The surface that the binder covered on this Erwinia oxidoreductase was built mostly from loops, with a few strand residues alongside. It combined aromatic and aliphatic side chains with a pair of adjacent aspartates and scattered other charges.

Target sequence: MTKLIFILLIALPSWVLANNDSFTLINNNQTFQVTTADLESFPSHDIKTSTNFTPACNFSGALVSDFVRKYNIDTNSKFKIFALDDYSYTVPVNELIKYHALLAYKKDNKYMEIASLGPFATIFPKDDVPELQNLDIDAKTVWMIKSIEVEK

The starting design was a helical minibinder of 68 residues: NKKELAKKLLELVKEMRKAKEKGESIEEIKEEFRKVFKELLEIGKDPRADKFFKFSLERNGVDVELPQ

This is the structural model for those sequences.
């Protein structure tokens, strides 16, 4: 039973409270845990796109532009994004903002799970933006995000 | 469950990479990887899991034949 309560404030819907996934953000030698609930506190945006691992799906997430404003991240910096298998890719923050990339936590309206390439991914509007149709877009689409380190 | 098995698979990829870098045999770790991957498929098949774990193995420089 969900307590959609009241000011007493009210319980979040039970499906939200059950999702404990997070990634680590490291910025200016400070470490933050960013949960799915933290990302859901931003306006939700959708990108429908194919990727290197999926046919066309609808991804939902927070805009990187909103994320960087909240965490006071320098837009001239880079994100070194680590996946759960220790893969990493470094992408300029300005590029993520320019193309309206998401920190996605849902695919086709379901929270992403590790076994299905979650819990988080960077998602670009690959199918809608012609210059994103290059081989680097696959590397910039980092699945199974473990941490993001901000580099100058 | 699926989440725990997927985490285990990713840890095994890292173990194989590290063992290979040390010049150690990875054959026992490959066998454990295949066993856990088969368990993951039996719980609930995701057709993209095969593609992703093959990619994870490849980018970590490890060659493992996956069961169907």
């Amino acid at each position: 039973m969900t307590k959609l309560i009241f000011i007493l404030l009210i319980a979040l819907p039970s499906w939200v409270l059950a999702n404990n996934d997070s990634f680590t953000l490291i910025n200016n030698n400070q470490t933050f845990q960013v949960t799915t609930a933290d990302l859901e506190s931003f306006p939700s945006h959708d990108i429908k796109t194919s990727t290197n691992f999926t046919p066309a799906c609808n991804f939902s997430g927070a805009l990187v532009s909103d994320f960087v404003r909240k965490y006071n991240i320098d837009t001239n910096s880079k994100f070194k994004i680590f996946a759960l298998d220790d893969y990493s890719y470094t992408v300029p923050v300005n590029e993520l903002i320019k193309y309206h990339a998401l920190l996605a936590y849902k695919k086709d309206n379901k929270y992403m799970e590790i076994a299905s390439l979650g819990p988080f991914a960077t998602i670009f509007p690959k199918d809608d933006v012609p210059e994103l149709q290059n081989l680097d877009i696959d590397a910039k689409t980092v699945w199974m995000i473990k941490s993001i380190e901000v580099e100058k | 469950n699926k989440k725990e098995l997927a985490k285990k698979l990713l840890e095994l990829v890292k173990e194989m990479r590290k063992a290979k870098e040390k010049g150690e045999s990875i054959e026992e770790i490959k066998e454990e990887f295949r066993k856990v991957f088969k368990e993951l498929l039996e719980i609930g098949k995701d057709p993209r899991a095969d593609k992703f774990f093959k990619f994870s193995l490849e980018r970590n420089g490890v060659d493992v034949e996956l069961p169907q």

Binder helix 1 lay against target L84, I114, A115 and M144 and formed salt bridges with target D21 and D86. Helix 3 covered target F53, L117 and M144 and made polar contacts with target D85.

Each variant carried one swap in the reference, meaning the best binder design up to that point. All structures and changes in binding came from computation, and none was confirmed by measurement.

## Variant 1: E15Q

E15Q kept predicted affinity at about the level of the reference. Neither glutamate nor glutamine at this helix 1 position made a lasting contact with the target, so the charge probably mattered little. The starting design remained the reference.

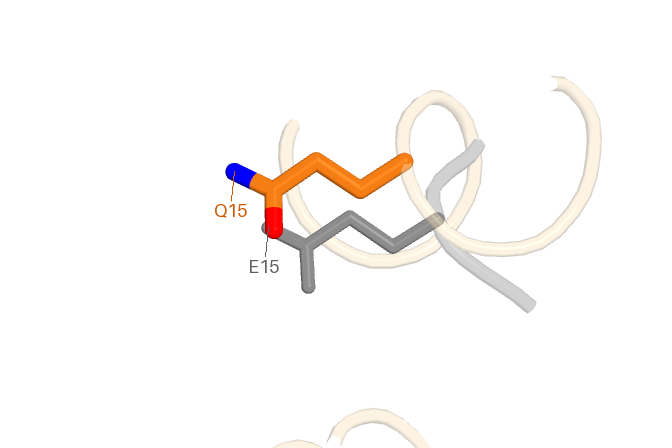
E15Q, with the old side chain gray and the new one orange; target residues, blue in the close-ups, were too distant to draw here. Throughout, dashed lines are the polar contacts of just the one model drawn; only those that persist from model to model count as bonds in the text.

## Variant 2: L10I

The modelled interaction was essentially unaffected by L10I, and the swap was not kept. Leucine in helix 1 rested against target L84 and M144. Isoleucine preserved that packing and also touched target D85, suggesting that the patch accepted either shape of aliphatic side chain.

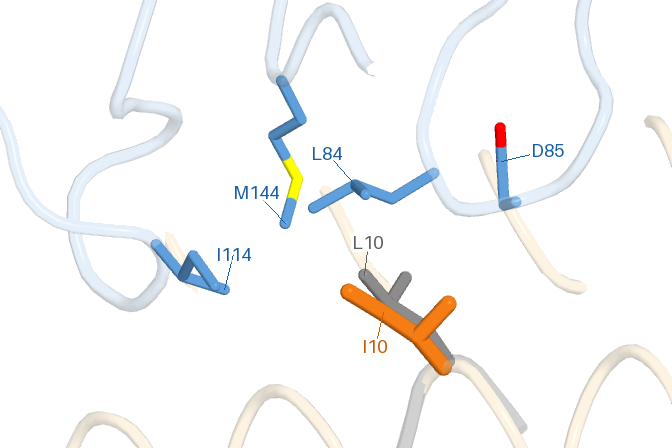
L10I beside target L84, D85, I114 and M144.

## Variant 3: R59M

The R59M variant was predicted to perform worse than the reference. In helix 3, arginine had formed a salt bridge with target D85 while lying against target Y87. Methionine offered a long, flexible chain without the charge, and the variant could not be placed reliably on the target. Loss of the ion pair was a plausible cause, and arginine stayed.

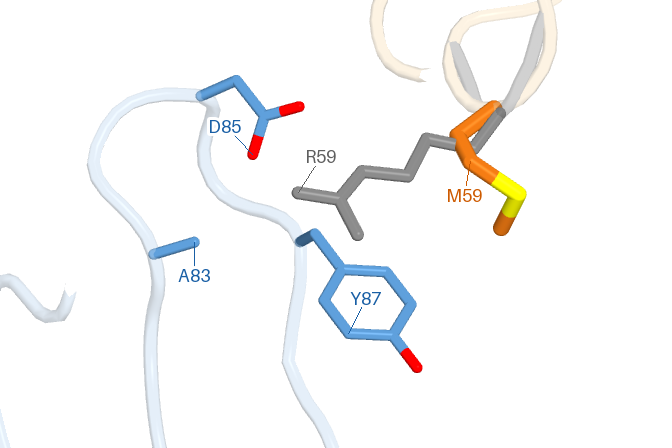
R59M laid onto the reference pose, with target A83, D85 and Y87.

## Variant 4: R59L

R59L likely made the design a looser binder than the reference, and it was set aside. Leucine could in principle pack against the ring of target Y87, but could not replace the salt bridge to target D85. Again no dependable pose emerged, leaving its contacts unknown.

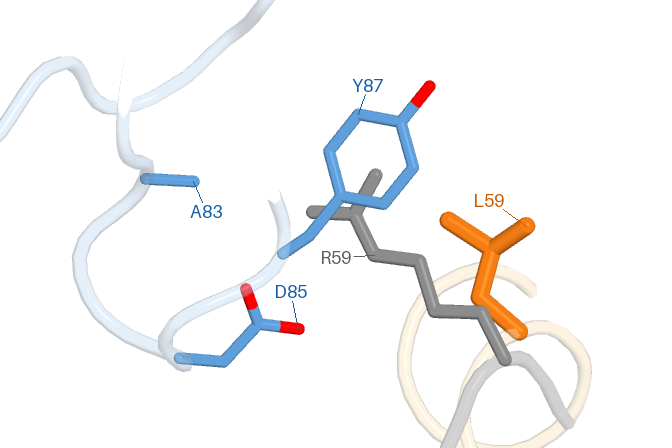
R59L near target A83, D85 and Y87.

## Variant 5: F55M

The F55M variant was predicted to associate with the target far more readily than the reference. Phenylalanine in helix 3 had touched target F53, whereas methionine reached target L117 as well. Nearby, binder F52 left target M144 and gained contact with target A115 and S116. A flexible side chain probably fitted this hydrophobic patch better than a rigid ring. The variant became the reference.

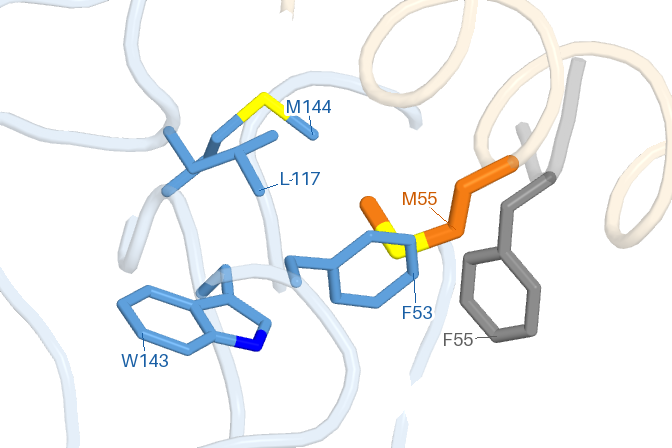
F55M among target F53, L117, W143 and M144.

## Variant 6: R59F

With the new reference as the baseline, R59F sharply lowered predicted affinity. An aromatic ring might have stacked on target Y87, but no trustworthy bound arrangement was found. Like methionine and leucine, phenylalanine lacked a charge to pair with target D85, which strengthened the inference that packing alone was insufficient here. Arginine was retained.

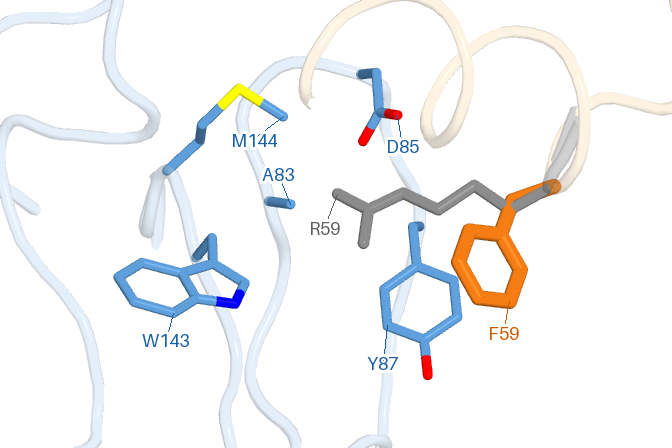
R59F laid onto the reference pose, with target A83, D85, Y87, W143 and M144.

## Variant 7: F52V

The computed interaction was little changed by F52V. The helix 3 phenylalanine had contacted target F53, A115, S116 and L117, of which valine kept A115 and L117. Binder L10 gained target I114, while binder K2 and A6 lost target A115 and binder K51 lost its hydrogen bond to the backbone of target N52. The large ring appeared dispensable, although the reference stayed as it was.

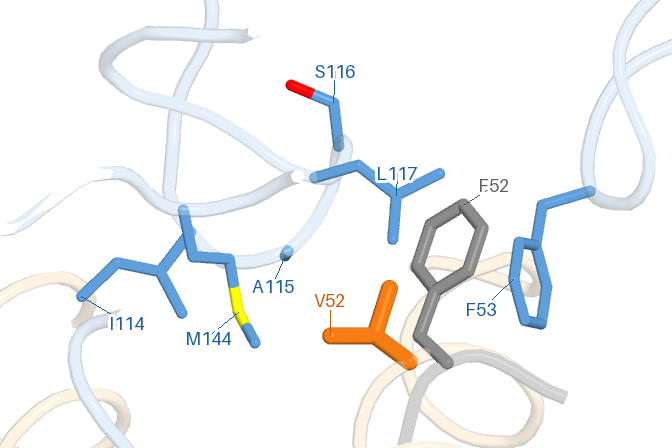
F52V with target F53, I114, A115, S116, L117 and M144.

## Variant 8: R34Q

The R34Q variant performed far worse than the reference in the predictions and was dropped. Neither side chain at this helix 2 position steadily touched the target. Elsewhere, binder F52 exchanged target F53 and A115 for M144, and binder K14 lost its packing against target D85. An indirect effect on the helical bundle was possible, but the contacts did not explain so large a loss.

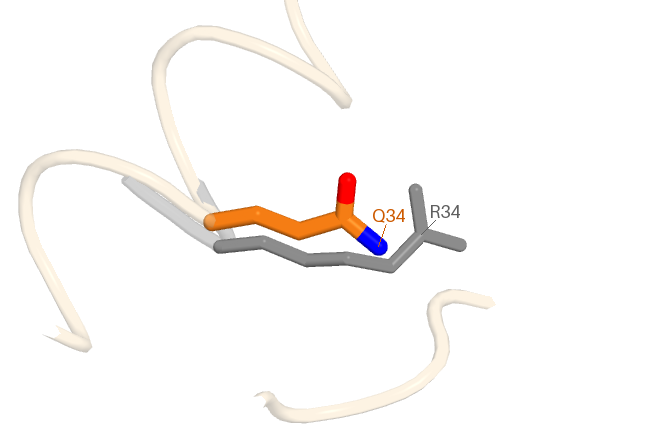
R34Q, with no target residue near enough to draw.

## Variant 9: S56E

S56E was expected to give a much looser binder than the reference. The small serine in helix 3 had packed against target D85 and hydrogen-bonded to it. Glutamate would have put a larger, negative group beside that carboxylate, which may explain why the variant found no reliable pose. Serine stayed.

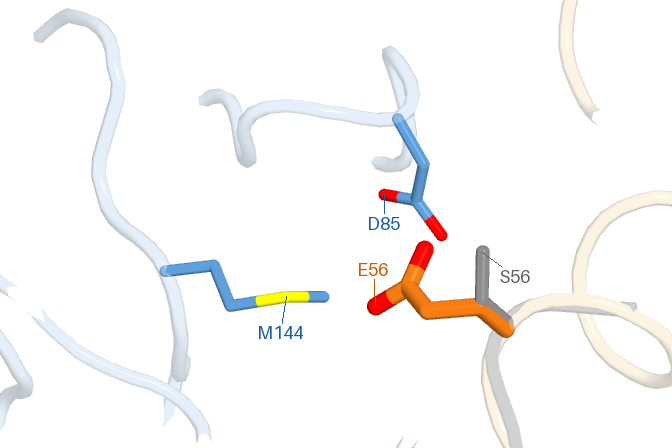
S56E laid onto the reference pose, with target D85 and M144.

## Variant 10: F52A

The F52A variant was predicted to associate more readily than the reference. Alanine kept contact with target A115 and L117 and gave up target F53 and S116. Binder K2 gained a salt bridge with target E113, and binder L10 and the binder's own F53 came against target I114. In exchange, binder K2 and A6 lost target A115, and binder K7 lost its packing on target I114.

Removing bulk perhaps let the helices settle differently, an adjustment that the larger valine may have allowed only in part. F52A joined F55M in the reference.

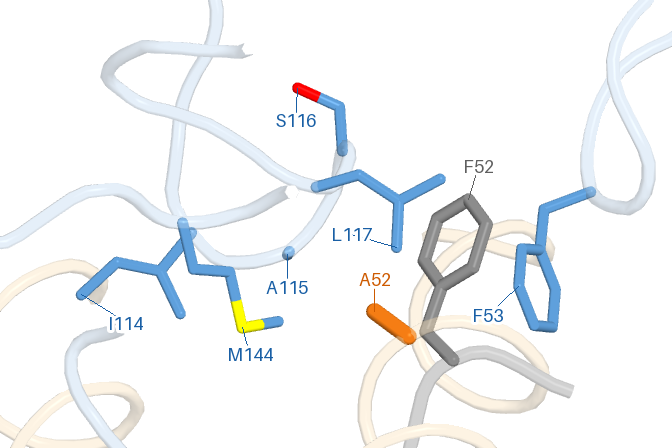
F52A with target F53, I114, A115, S116, L117 and M144.

## Variant 11: K14R

Relative to the reference, K14R lowered predicted affinity. Lysine in helix 1 had lain against target D85 and D86, close to the like charge of target K146. Arginine preserved the packing and added a salt bridge with target D86. These apparently favorable contacts did not account for the result, and lysine was retained.

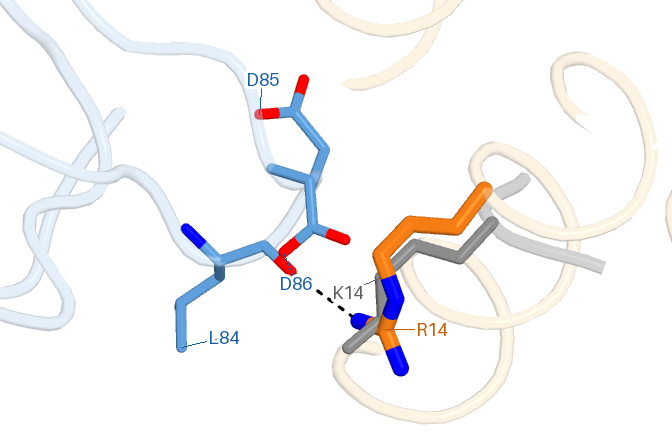
K14R beside target L84, D85 and D86.

## Variant 12: N60H

The modelled interaction suffered with N60H. Asparagine in helix 3 had hydrogen-bonded to both the backbone and the side chain of target D85. Histidine kept these bonds and added packing there, but binder R59 lost its hydrogen bond to the backbone of target W143, while binder K7 regained target I114. The bulkier ring may have disturbed the neighboring arginine. The swap was not kept.

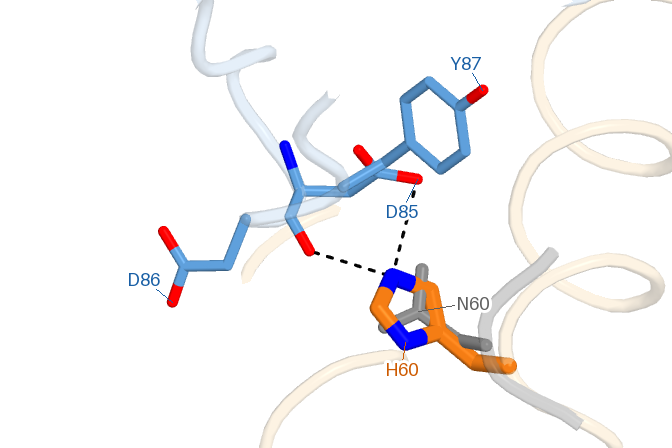
N60H beside target D85, D86 and Y87.

## Variant 13: M55R

The M55R variant was computed to perform far worse than the reference. Methionine by then nestled among target F53, L117, W143 and M144, and arginine touched only F53 of these. Binder R59 lost its bond to the target W143 backbone and binder N60 its bond to the target D85 side chain, although binder K7 regained target I114. A charged group probably suited this nonpolar patch poorly, and methionine stayed.

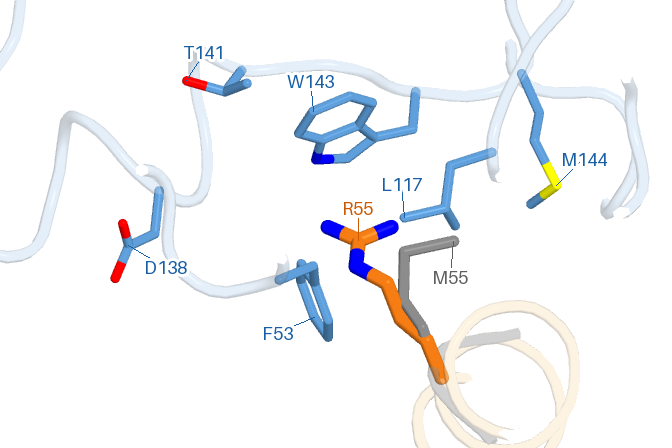
M55R among target F53, L117, D138, T141, W143 and M144.

## Variant 14: K7N

K7N was predicted to make binding neither tighter nor looser, and the reference was unchanged. Both lysine and asparagine at this helix 1 position merely grazed target I114, consistent with a peripheral role. Binder K14 gained a hydrogen bond to the backbone of target L84 without evident benefit.

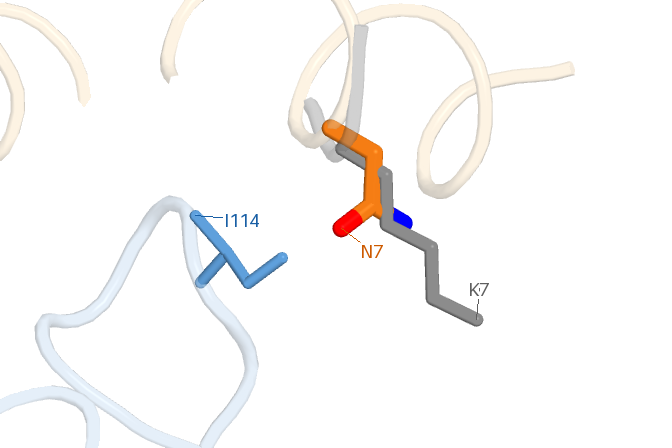
K7N near target I114.

## Variant 15: S56D

The S56D variant was expected to associate far less readily than the reference and was discarded. Serine had hydrogen-bonded to target D85, whereas with aspartate the binder's placement was uncertain. Since both the shorter and the longer acid fared badly, repulsion from D85 and loss of the hydroxyl donor seemed likelier causes than length alone.

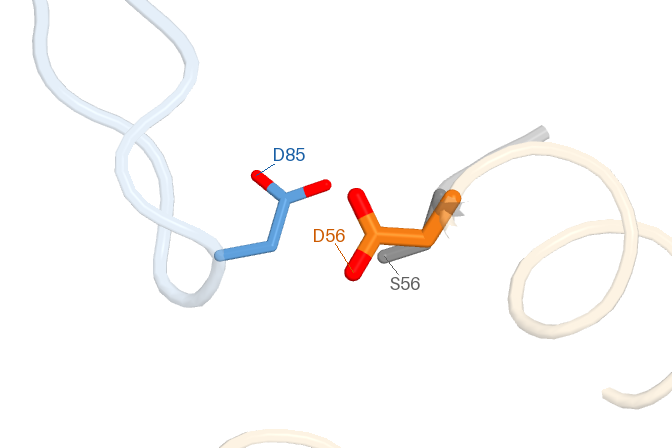
S56D laid onto the reference pose, with target D85.

## Variant 16: R48D

R48D raised predicted affinity above that of the reference. Arginine near the start of helix 3 had sat close to the like charge of target K107. Aspartate formed a salt bridge with that lysine and touched target S116. Binder loop residue D46 also met target A115, and binder A49 made a backbone-to-backbone hydrogen bond with the same residue. Turning repulsion into attraction probably drew this end of the helix closer. The swap was carried forward.

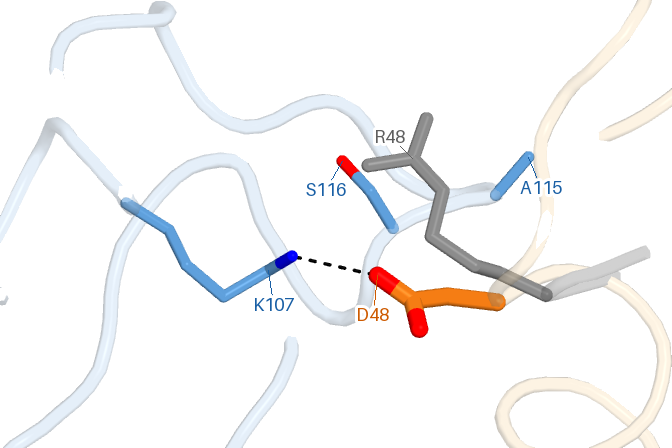
R48D with target K107, A115 and S116.

## The resulting design

The best design overall combined F55M, F52A and R48D. It was predicted to bind far better than the starting design, and its interface was modelled with confidence.

Final sequence: NKKELAKKLLELVKEMRKAKEKGESIEEIKEEFRKVFKELLEIGKDPDADKAFKMSLERNGVDVELPQ

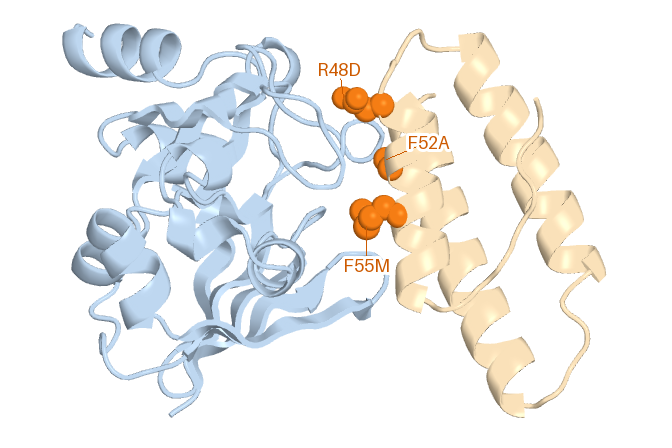
The whole final complex, with the target pale blue, the binder pale orange and the side chains changed by R48D, F52A and F55M as orange spheres.

## What the target asked of a binder

The predictions favored a helix 3 with a flexible, nonpolar methionine at position 55 for target F53, L117, W143 and M144, a small alanine at 52 against target A115 and L117, and an aspartate at 48 opposite target K107. Target D85 was best served by binder R59, S56 and N60, which supplied a positive charge and compact hydrogen-bond donors. Helix 1 contributed an aliphatic side chain at 10, along with salt bridges from binder K2, K3 and R17 that no swap tested. Binder positions 7 and 15 tolerated the neutral amides tried.

The predictions disfavored hydrophobic replacements at binder position 59, acids at 56, arginine at 55 and histidine at 60. They also favored leaving binder K14 and R34 alone, as neither an added salt bridge nor distance from the interface guaranteed a harmless swap.